Antibody Fv variants against a UPF0033 domain-containing protein

The target is a UPF0033 domain-containing protein from unclassified Candidatus Omnitrophota: MTGMQDAAVMTVDVRDMTCAQALAVVARAISHRANGQRLHVLYNAQDVKRDLMVWAADRGVKMSEAGPDRLQVHR

The starting Fv, numbered sequentially along each chain, is: VH: QVQLVQSGAEVKKPGASVKVSCKAFGYTSTSYRMHWVRQAPGQGLEWVGWINPSDGGTNYAQKFQGRVTMTRDTSISTAYMELSRLRSDDTAVYYCARPLISKSDPEIWGQGTMVTVSS VL: DIQMTQSPSSVSASVGDRVTIACRASESIGLLLNWYQQRPGKAPQLLIYAADVLASGVPSRFSGSGSGTDFTLTINSLQPEDFATYYCQQEFGLPLTFGGGTKLEIK

Here is the predicted structure of the unmutated complex.
Amino acid sequence: MTGMQDAAVMTVDVRDMTCAQALAVVARAISHRANGQRLHVLYNAQDVKRDLMVWAADRGVKMSEAGPDRLQVHR
Amino acid sequence: QVQLVQSGAEVKKPGASVKVSCKAFGYTSTSYRMHWVRQAPGQGLEWVGWINPSDGGTNYAQKFQGRVTMTRDTSISTAYMELSRLRSDDTAVYYCARPLISKSDPEIWGQGTMVTVSS
Amino acid sequence: DIQMTQSPSSVSASVGDRVTIACRASESIGLLLNWYQQRPGKAPQLLIYAADVLASGVPSRFSGSGSGTDFTLTINSLQPEDFATYYCQQEFGLPLTFGGGTKLEIK
């Protein structure tokens, strides 16, 4: 059990957003989180997932799959 | 339930320092950056900086660099902003704010702390 | 620093009017633009983030649009509680910066 087990994961919902909206919402969530706060991103479109993964790689943001229709943002 | 409660109004002379506190209730304070924003009477909003309460990391607007120090005490879920070498144009209401990260967790502002600097 | 310019600085309008407030960034900020409402004597409240996403509990008569450098807040069918000062704010770059504000007054 980690010391961050309470609300250790915040969920950012970008379902039904355009790629541009989803990128903006995720980018701002990362800019506002405290260091070490894990985020999950809920998506329902594959082009959004692809664009988020490309964006994360370009920015050195560690992002990986965390289940169906869900990405996780490490760090 | 979720709220930020700030310390009371302060009256200071030029050259003094002020330390404003911001206590978090109802959420995990180490999960969000804490922002500080000020507003001089009758004027607009001005960002002062942020603190990461998880590790104490900070970022200050350049105009405050060298005069502002942001700290936190995680054991009491409280953030602090100290401004030194006060001058009359530092007279303002100082706000702390927890940003929105997810739509289910709204952005929360403290009630504001009036700091008056007069000779 | 990224400068944010709001226009107009004030607007007089009546209940039921449609009001549009403009905000321009000195360089592209993508969609990383917030809108705040501030009533006299109160802390600001977030209305819109990411240019066009309504914060929870914000009435649908508020909408945002724009990208890059030019952004708009629109209030459809103005209500008595909407008479306040409105600020845009960019969060693309540090320091975070606000527009100068637009005061919306009852006519």

All structures and binding effects here are predictions, and experiments might show something different.

The first variant changes VL Asn34 to Met in CDR-L1, where Asn only grazes target Arg28. The result is a large predicted loss against the starting design, which remains the parent. No reliable complex is modelled, though a longer, nonpolar side chain may fit poorly beside the arginine.

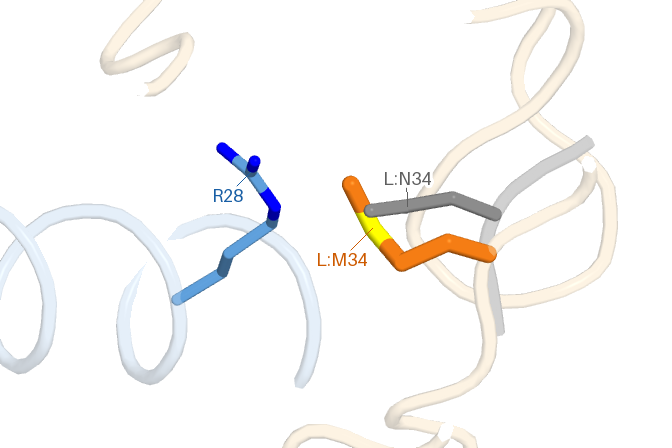
VL Asn34 to Met near target Arg28, with the old side chain gray, the new one orange and the target blue. Only one of the repeated predictions is pictured each time, with dashes for its possible hydrogen bonds; a bond that most other predictions lack is treated as absent in the text.

VL Val53 to Asp alters a CDR-L2 residue lightly touching Val25 on the target's helix. A large predicted loss follows, and the binding mode is uncertain. Placing a charge beside this nonpolar patch is probably costly.

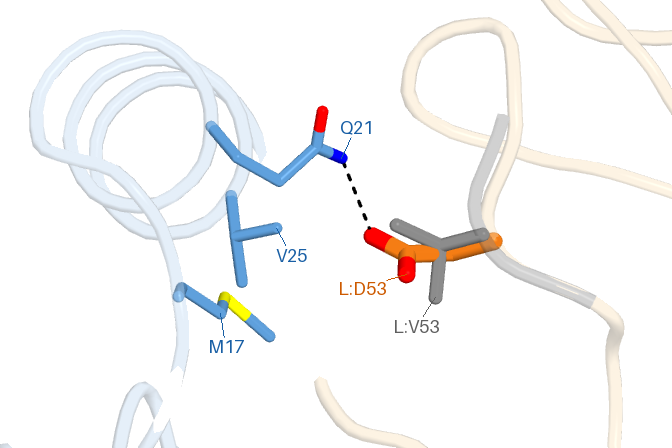
VL Val53 to Asp, with target Met17, Gln21 and Val25.

VH Ser31 to Asp replaces a CDR-H1 residue that hydrogen bonds backbone to backbone with target Ala34, and both packs against and hydrogen bonds to target Gln37. The predicted loss is large. There is no dependable structure, but this close approach may not accommodate a carboxylate.

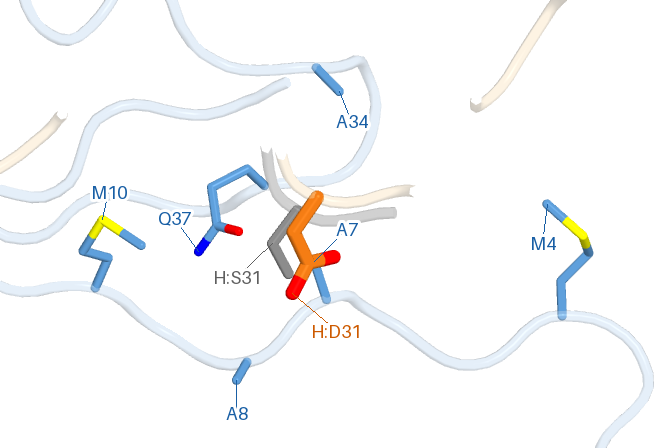
VH Ser31 to Asp, with target Met10, Ala34 and Gln37.

VH Ser102 to Asp, in CDR-H3, changes a residue that just reaches target Thr11. It gives a predicted gain and becomes the parent. Asp packs against target strand residues Thr11 and Val12 and hydrogen bonds to the backbone of target Asp13, which plausibly anchors the loop. VH Asn52 also gains packing with target Asn35.

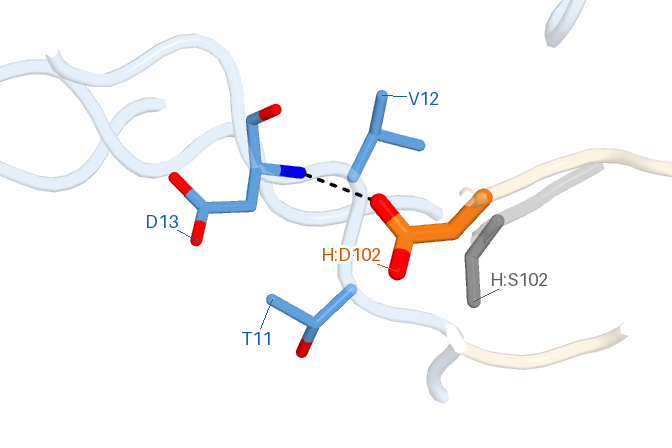
VH Ser102 to Asp, with target Thr11, Val12 and Asp13.

The next variant combines VH Ile101 to Trp, VH Lys103 to Asn and VL Ala50 to Gly. In CDR-H3, Ile101 nestles among target Met10, Ala29, His32 and Arg33, and Lys103 brushes target Asp13. VL Ala50 skirts target Ala24, Val25 and Arg28. Together the edits bring a large predicted loss and no reliable complex. Crowding by Trp is possible, but this variant cannot separate the causes.

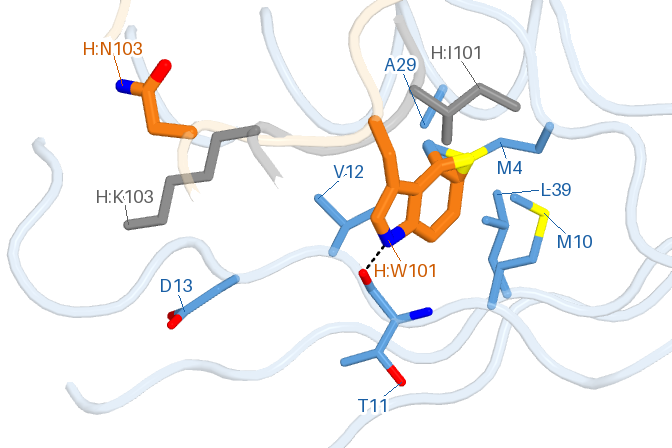
VH Ile101 to Trp and Lys103 to Asn, with target Met10, Asp13 and Ala29.

VH Asn52 to Thr and VH Ser54 to Thr accompany VL Leu31 to Asp. Both original CDR-H2 residues hydrogen bond to the backbone of target Asn35, and Asn52 packs against target Ala34 and Asn35. VL Leu31 rests on target Ala20 and Ala24. The outcome is a large predicted loss, with the Fv's placement uncertain. Branching may disturb the loop's hydrogen bonds, or Asp may be ill suited to the alanine surface.

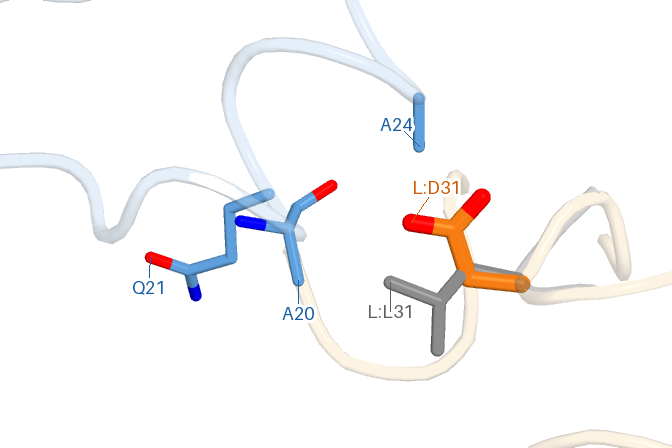
VL Leu31 to Asp, overlaid on the parent's pose, with target Ala20, Gln21 and Ala24.

VH Tyr32 to Phe removes the hydroxyl from a CDR-H1 ring lying against target Met10. Predicted binding is essentially unchanged, and the parent keeps Tyr. Phe makes the same contact, suggesting that the hydroxyl contributes little.

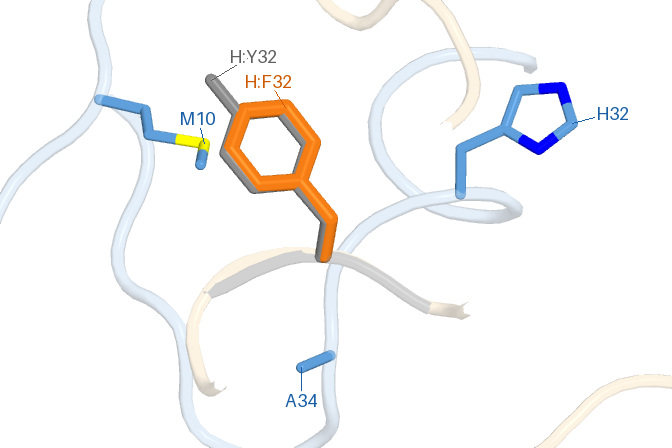
VH Tyr32 to Phe, with target Met10, His32 and Ala34.

VH Arg33 to Gln alters the neighbouring residue, which packs against target Ser31, His32 and Arg33 at the helix end and hydrogen bonds to their backbone. This causes a large predicted loss. Gln keeps the bonds to target Ser31 and His32 but loses target Arg33 and the packing against target Ser31. VH Ser31 also stops packing against target Gln37. Arginine's reach and charge probably suit the carbonyls exposed where the helix ends.

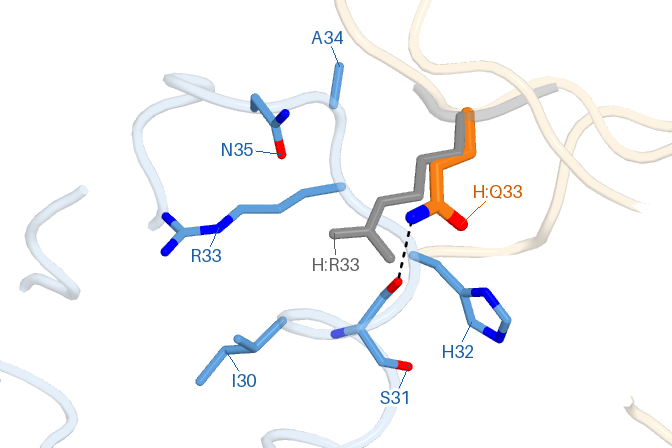
VH Arg33 to Gln, with target Ser31, His32 and Arg33.

VH Trp50 to Thr, VH Ile101 to Tyr and VL Leu32 to Met come together. Trp50 grazes target Ser31, Ile101 sits between target Met10 and the helix, and Leu32 contacts target Ala24. The variant shows a large predicted loss and yields no trustworthy structure. Tyr may be too bulky, although either other edit could contribute.

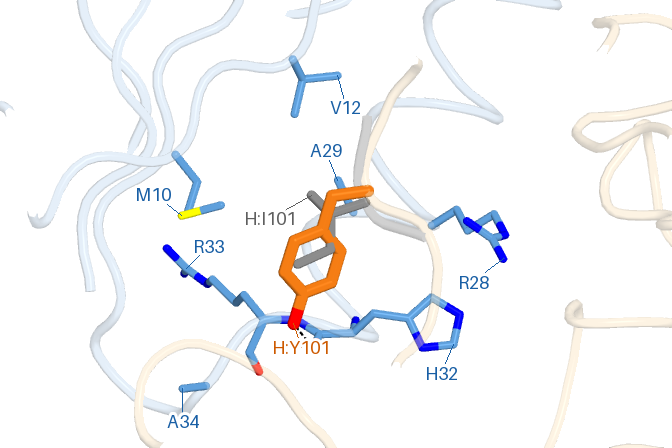
VH Ile101 to Tyr, with target Met10, Ala29, His32 and Arg33.

VH Ile101 to Trp is next made alone, at the site lined by target Met10, Ala29, His32 and Arg33. The predicted loss is again large, with no reliable complex. This edit is therefore damaging by itself, probably because the indole cannot fit the space Ile fills.

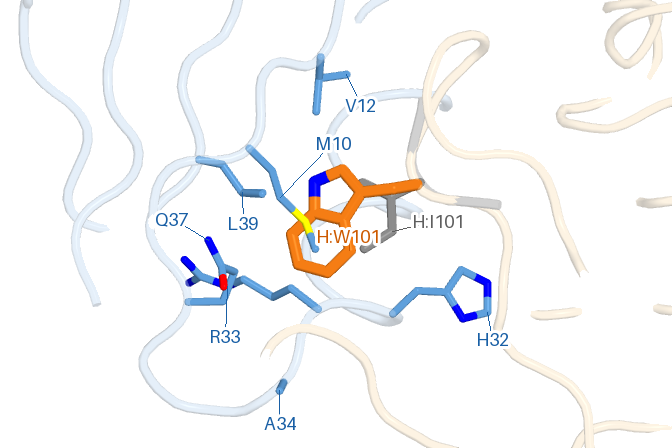
VH Ile101 to Trp, overlaid on the parent's pose, with target Met10, His32 and Arg33.

Another variant joins VH Thr30 to Gly, VH Ser54 to Ile and VH Asp102 to Leu. Thr30 lightly touches target Ala34, while Ser54 and Asp102 bond to the backbone of target Asn35 and Asp13, respectively. A predicted loss results. Gly stays marginal and Leu packs against target Met10, Thr11 and Val12, but the backbone bonds disappear. VH Pro53 gains packing with target Ala34 as VH Asp55 loses it with target Asn35. The added nonpolar contact apparently does not repay the lost polar ones.

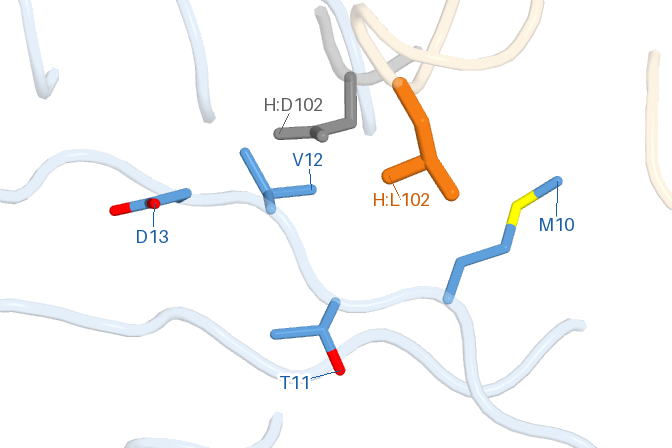
VH Asp102 to Leu, with target Met10, Thr11, Val12 and Asp13.

VH Asp102 to Asn neutralizes the side chain lying along target Thr11, Val12 and Asp13. The outcome is a predicted loss. Asn retains only the packing against target Val12, suggesting that the carboxylate is the better acceptor for the target's backbone NH.

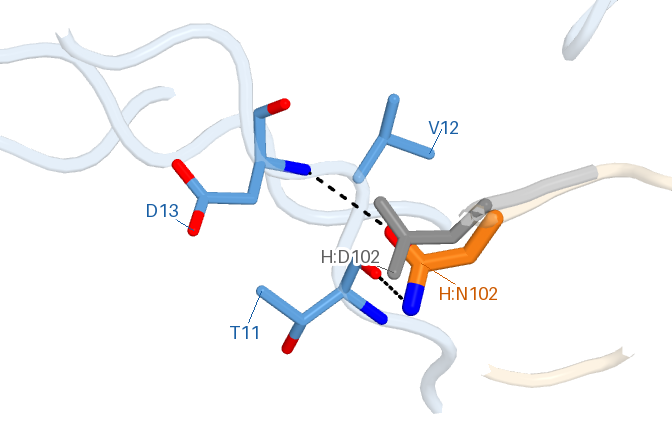
VH Asp102 to Asn, with target Thr11, Val12 and Asp13.

VL Val53 to Ile lengthens the side chain that brushes target Val25. A predicted gain makes this variant the parent. Ile packs against target Met17, so extra nonpolar reach seems to help, consistent with the loss for Asp here.

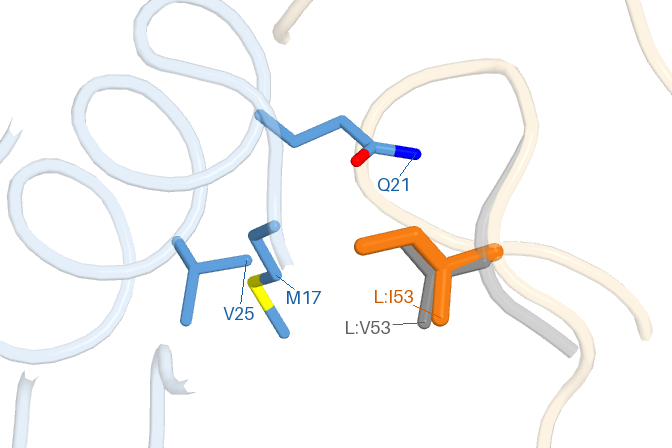
VL Val53 to Ile, with target Met17, Gln21 and Val25.

VH Asp55 to Tyr, VH Leu100 to Met and VH Ile101 to Trp are then combined. Asp55 packs against and bonds to target Asn35, the Leu100 backbone bonds to target Arg28, and Ile101 lies between target Met10 and the helix. The predicted loss is large and the binding mode unresolved. Trp101 alone could account for this, so the other edits cannot be judged.

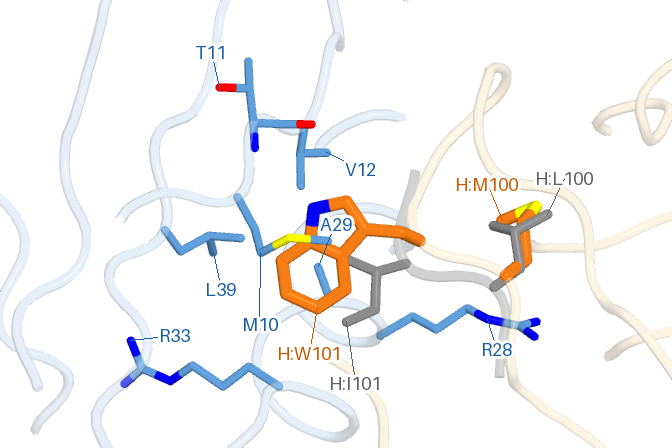
VH Ile101 to Trp and Leu100 to Met, with target Met10, Arg28 and Ala29.

VH Lys103 to Ile replaces a residue with no persistent target contact in this parent. It produces a large predicted loss. Ile only skims target Thr11 and Asp13, while VH Asp102 shifts its backbone partner from target Asp13 to Thr11 and leaves target Val12. VH Ser31 also loses packing with target Gln37. Lys may thus act indirectly, by supporting the shape of CDR-H3.

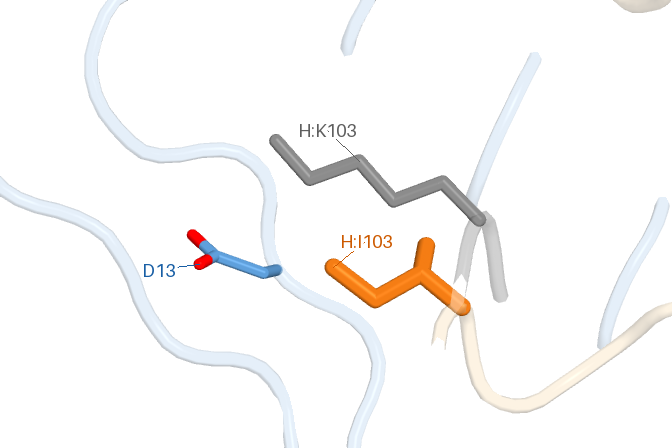
VH Lys103 to Ile, with target Asp13.

VH Asn52 to Asp and VH Ser54 to Gly are made with VH Asp102 to Ser. Asn52 and Ser54 bond to the backbone of target Asn35, Asn52 also packs against that residue, and Asp102 contacts target Thr11 through Asp13. The combination gives a predicted gain and is kept. Asp52 packs against target Ala34 and bonds to both backbone and side chain of target Asn35. VH Arg33 gains a bond to that asparagine, and VL Leu31 reaches target Gln21. Gly54 makes no lasting contact, Ser102 merely grazes target Thr11, and VH Asp55 loses its packing. The richer network around target Asn35 may outweigh these losses, but no single edit can be credited.

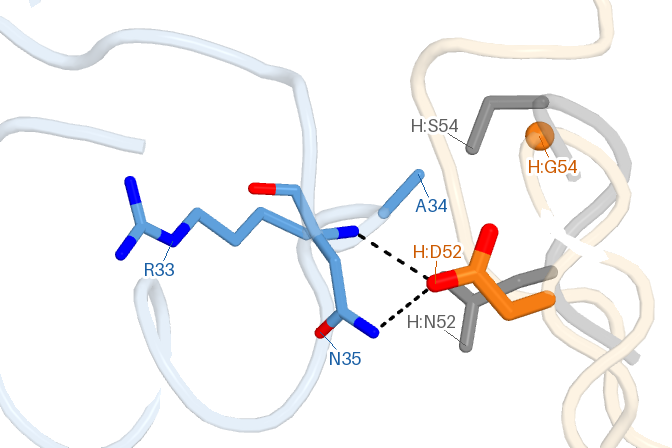
VH Asn52 to Asp and Ser54 to Gly, with target Arg33, Ala34 and Asn35.

This last variant is the best overall, with a confidently modelled interface and a large predicted gain over the start. It carries VH Asp52, VH Gly54 and VL Ile53, with VH position 102 back at Ser: VH: QVQLVQSGAEVKKPGASVKVSCKAFGYTSTSYRMHWVRQAPGQGLEWVGWIDPGDGGTNYAQKFQGRVTMTRDTSISTAYMELSRLRSDDTAVYYCARPLISKSDPEIWGQGTMVTVSS VL: DIQMTQSPSSVSASVGDRVTIACRASESIGLLLNWYQQRPGKAPQLLIYAADILASGVPSRFSGSGSGTDFTLTINSLQPEDFATYYCQQEFGLPLTFGGGTKLEIK

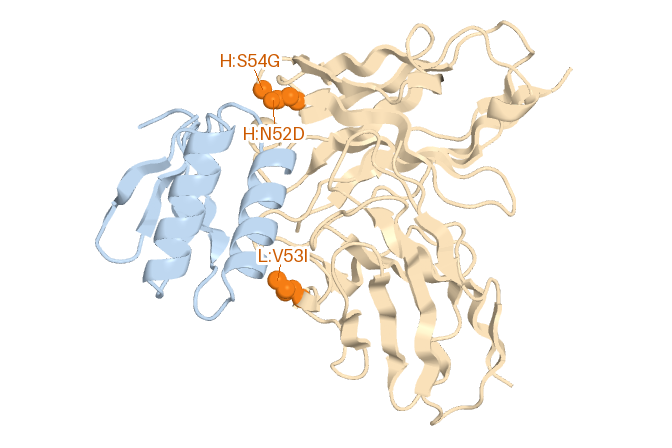
The final complex, with the target pale blue, the binder pale orange and side chains that differ from the start as orange spheres.

The predictions favor a binder that grips the target's helix end and following loop with polar groups: small Ser at VH 31, long Arg at VH 33, and Asp at VH 52 and 55 around target Asn35, alongside Gly54. They favor Ile at VH 101, Tyr or Phe at VH 32, and Lys at VH 103. Ile is preferred at VL 53, although its contact with target Met17 is not evident in the final model. At VH 102, Asp beats Ser and Asn as a single edit, but is untested with the final CDR-H2. Along the helix, VL Leu31 and Leu32 cover target alanines, VL Tyr49 and Glu91 hold target Arg28 through packing and a salt bridge, and VH His35 and Pro99 meet target His32, though none of these is varied alone. The predictions argue against bulky aromatics at VH 101, Gln at VH 33, Ile at VH 103, Met at VL 34, and Asp at VH 31 or VL 53.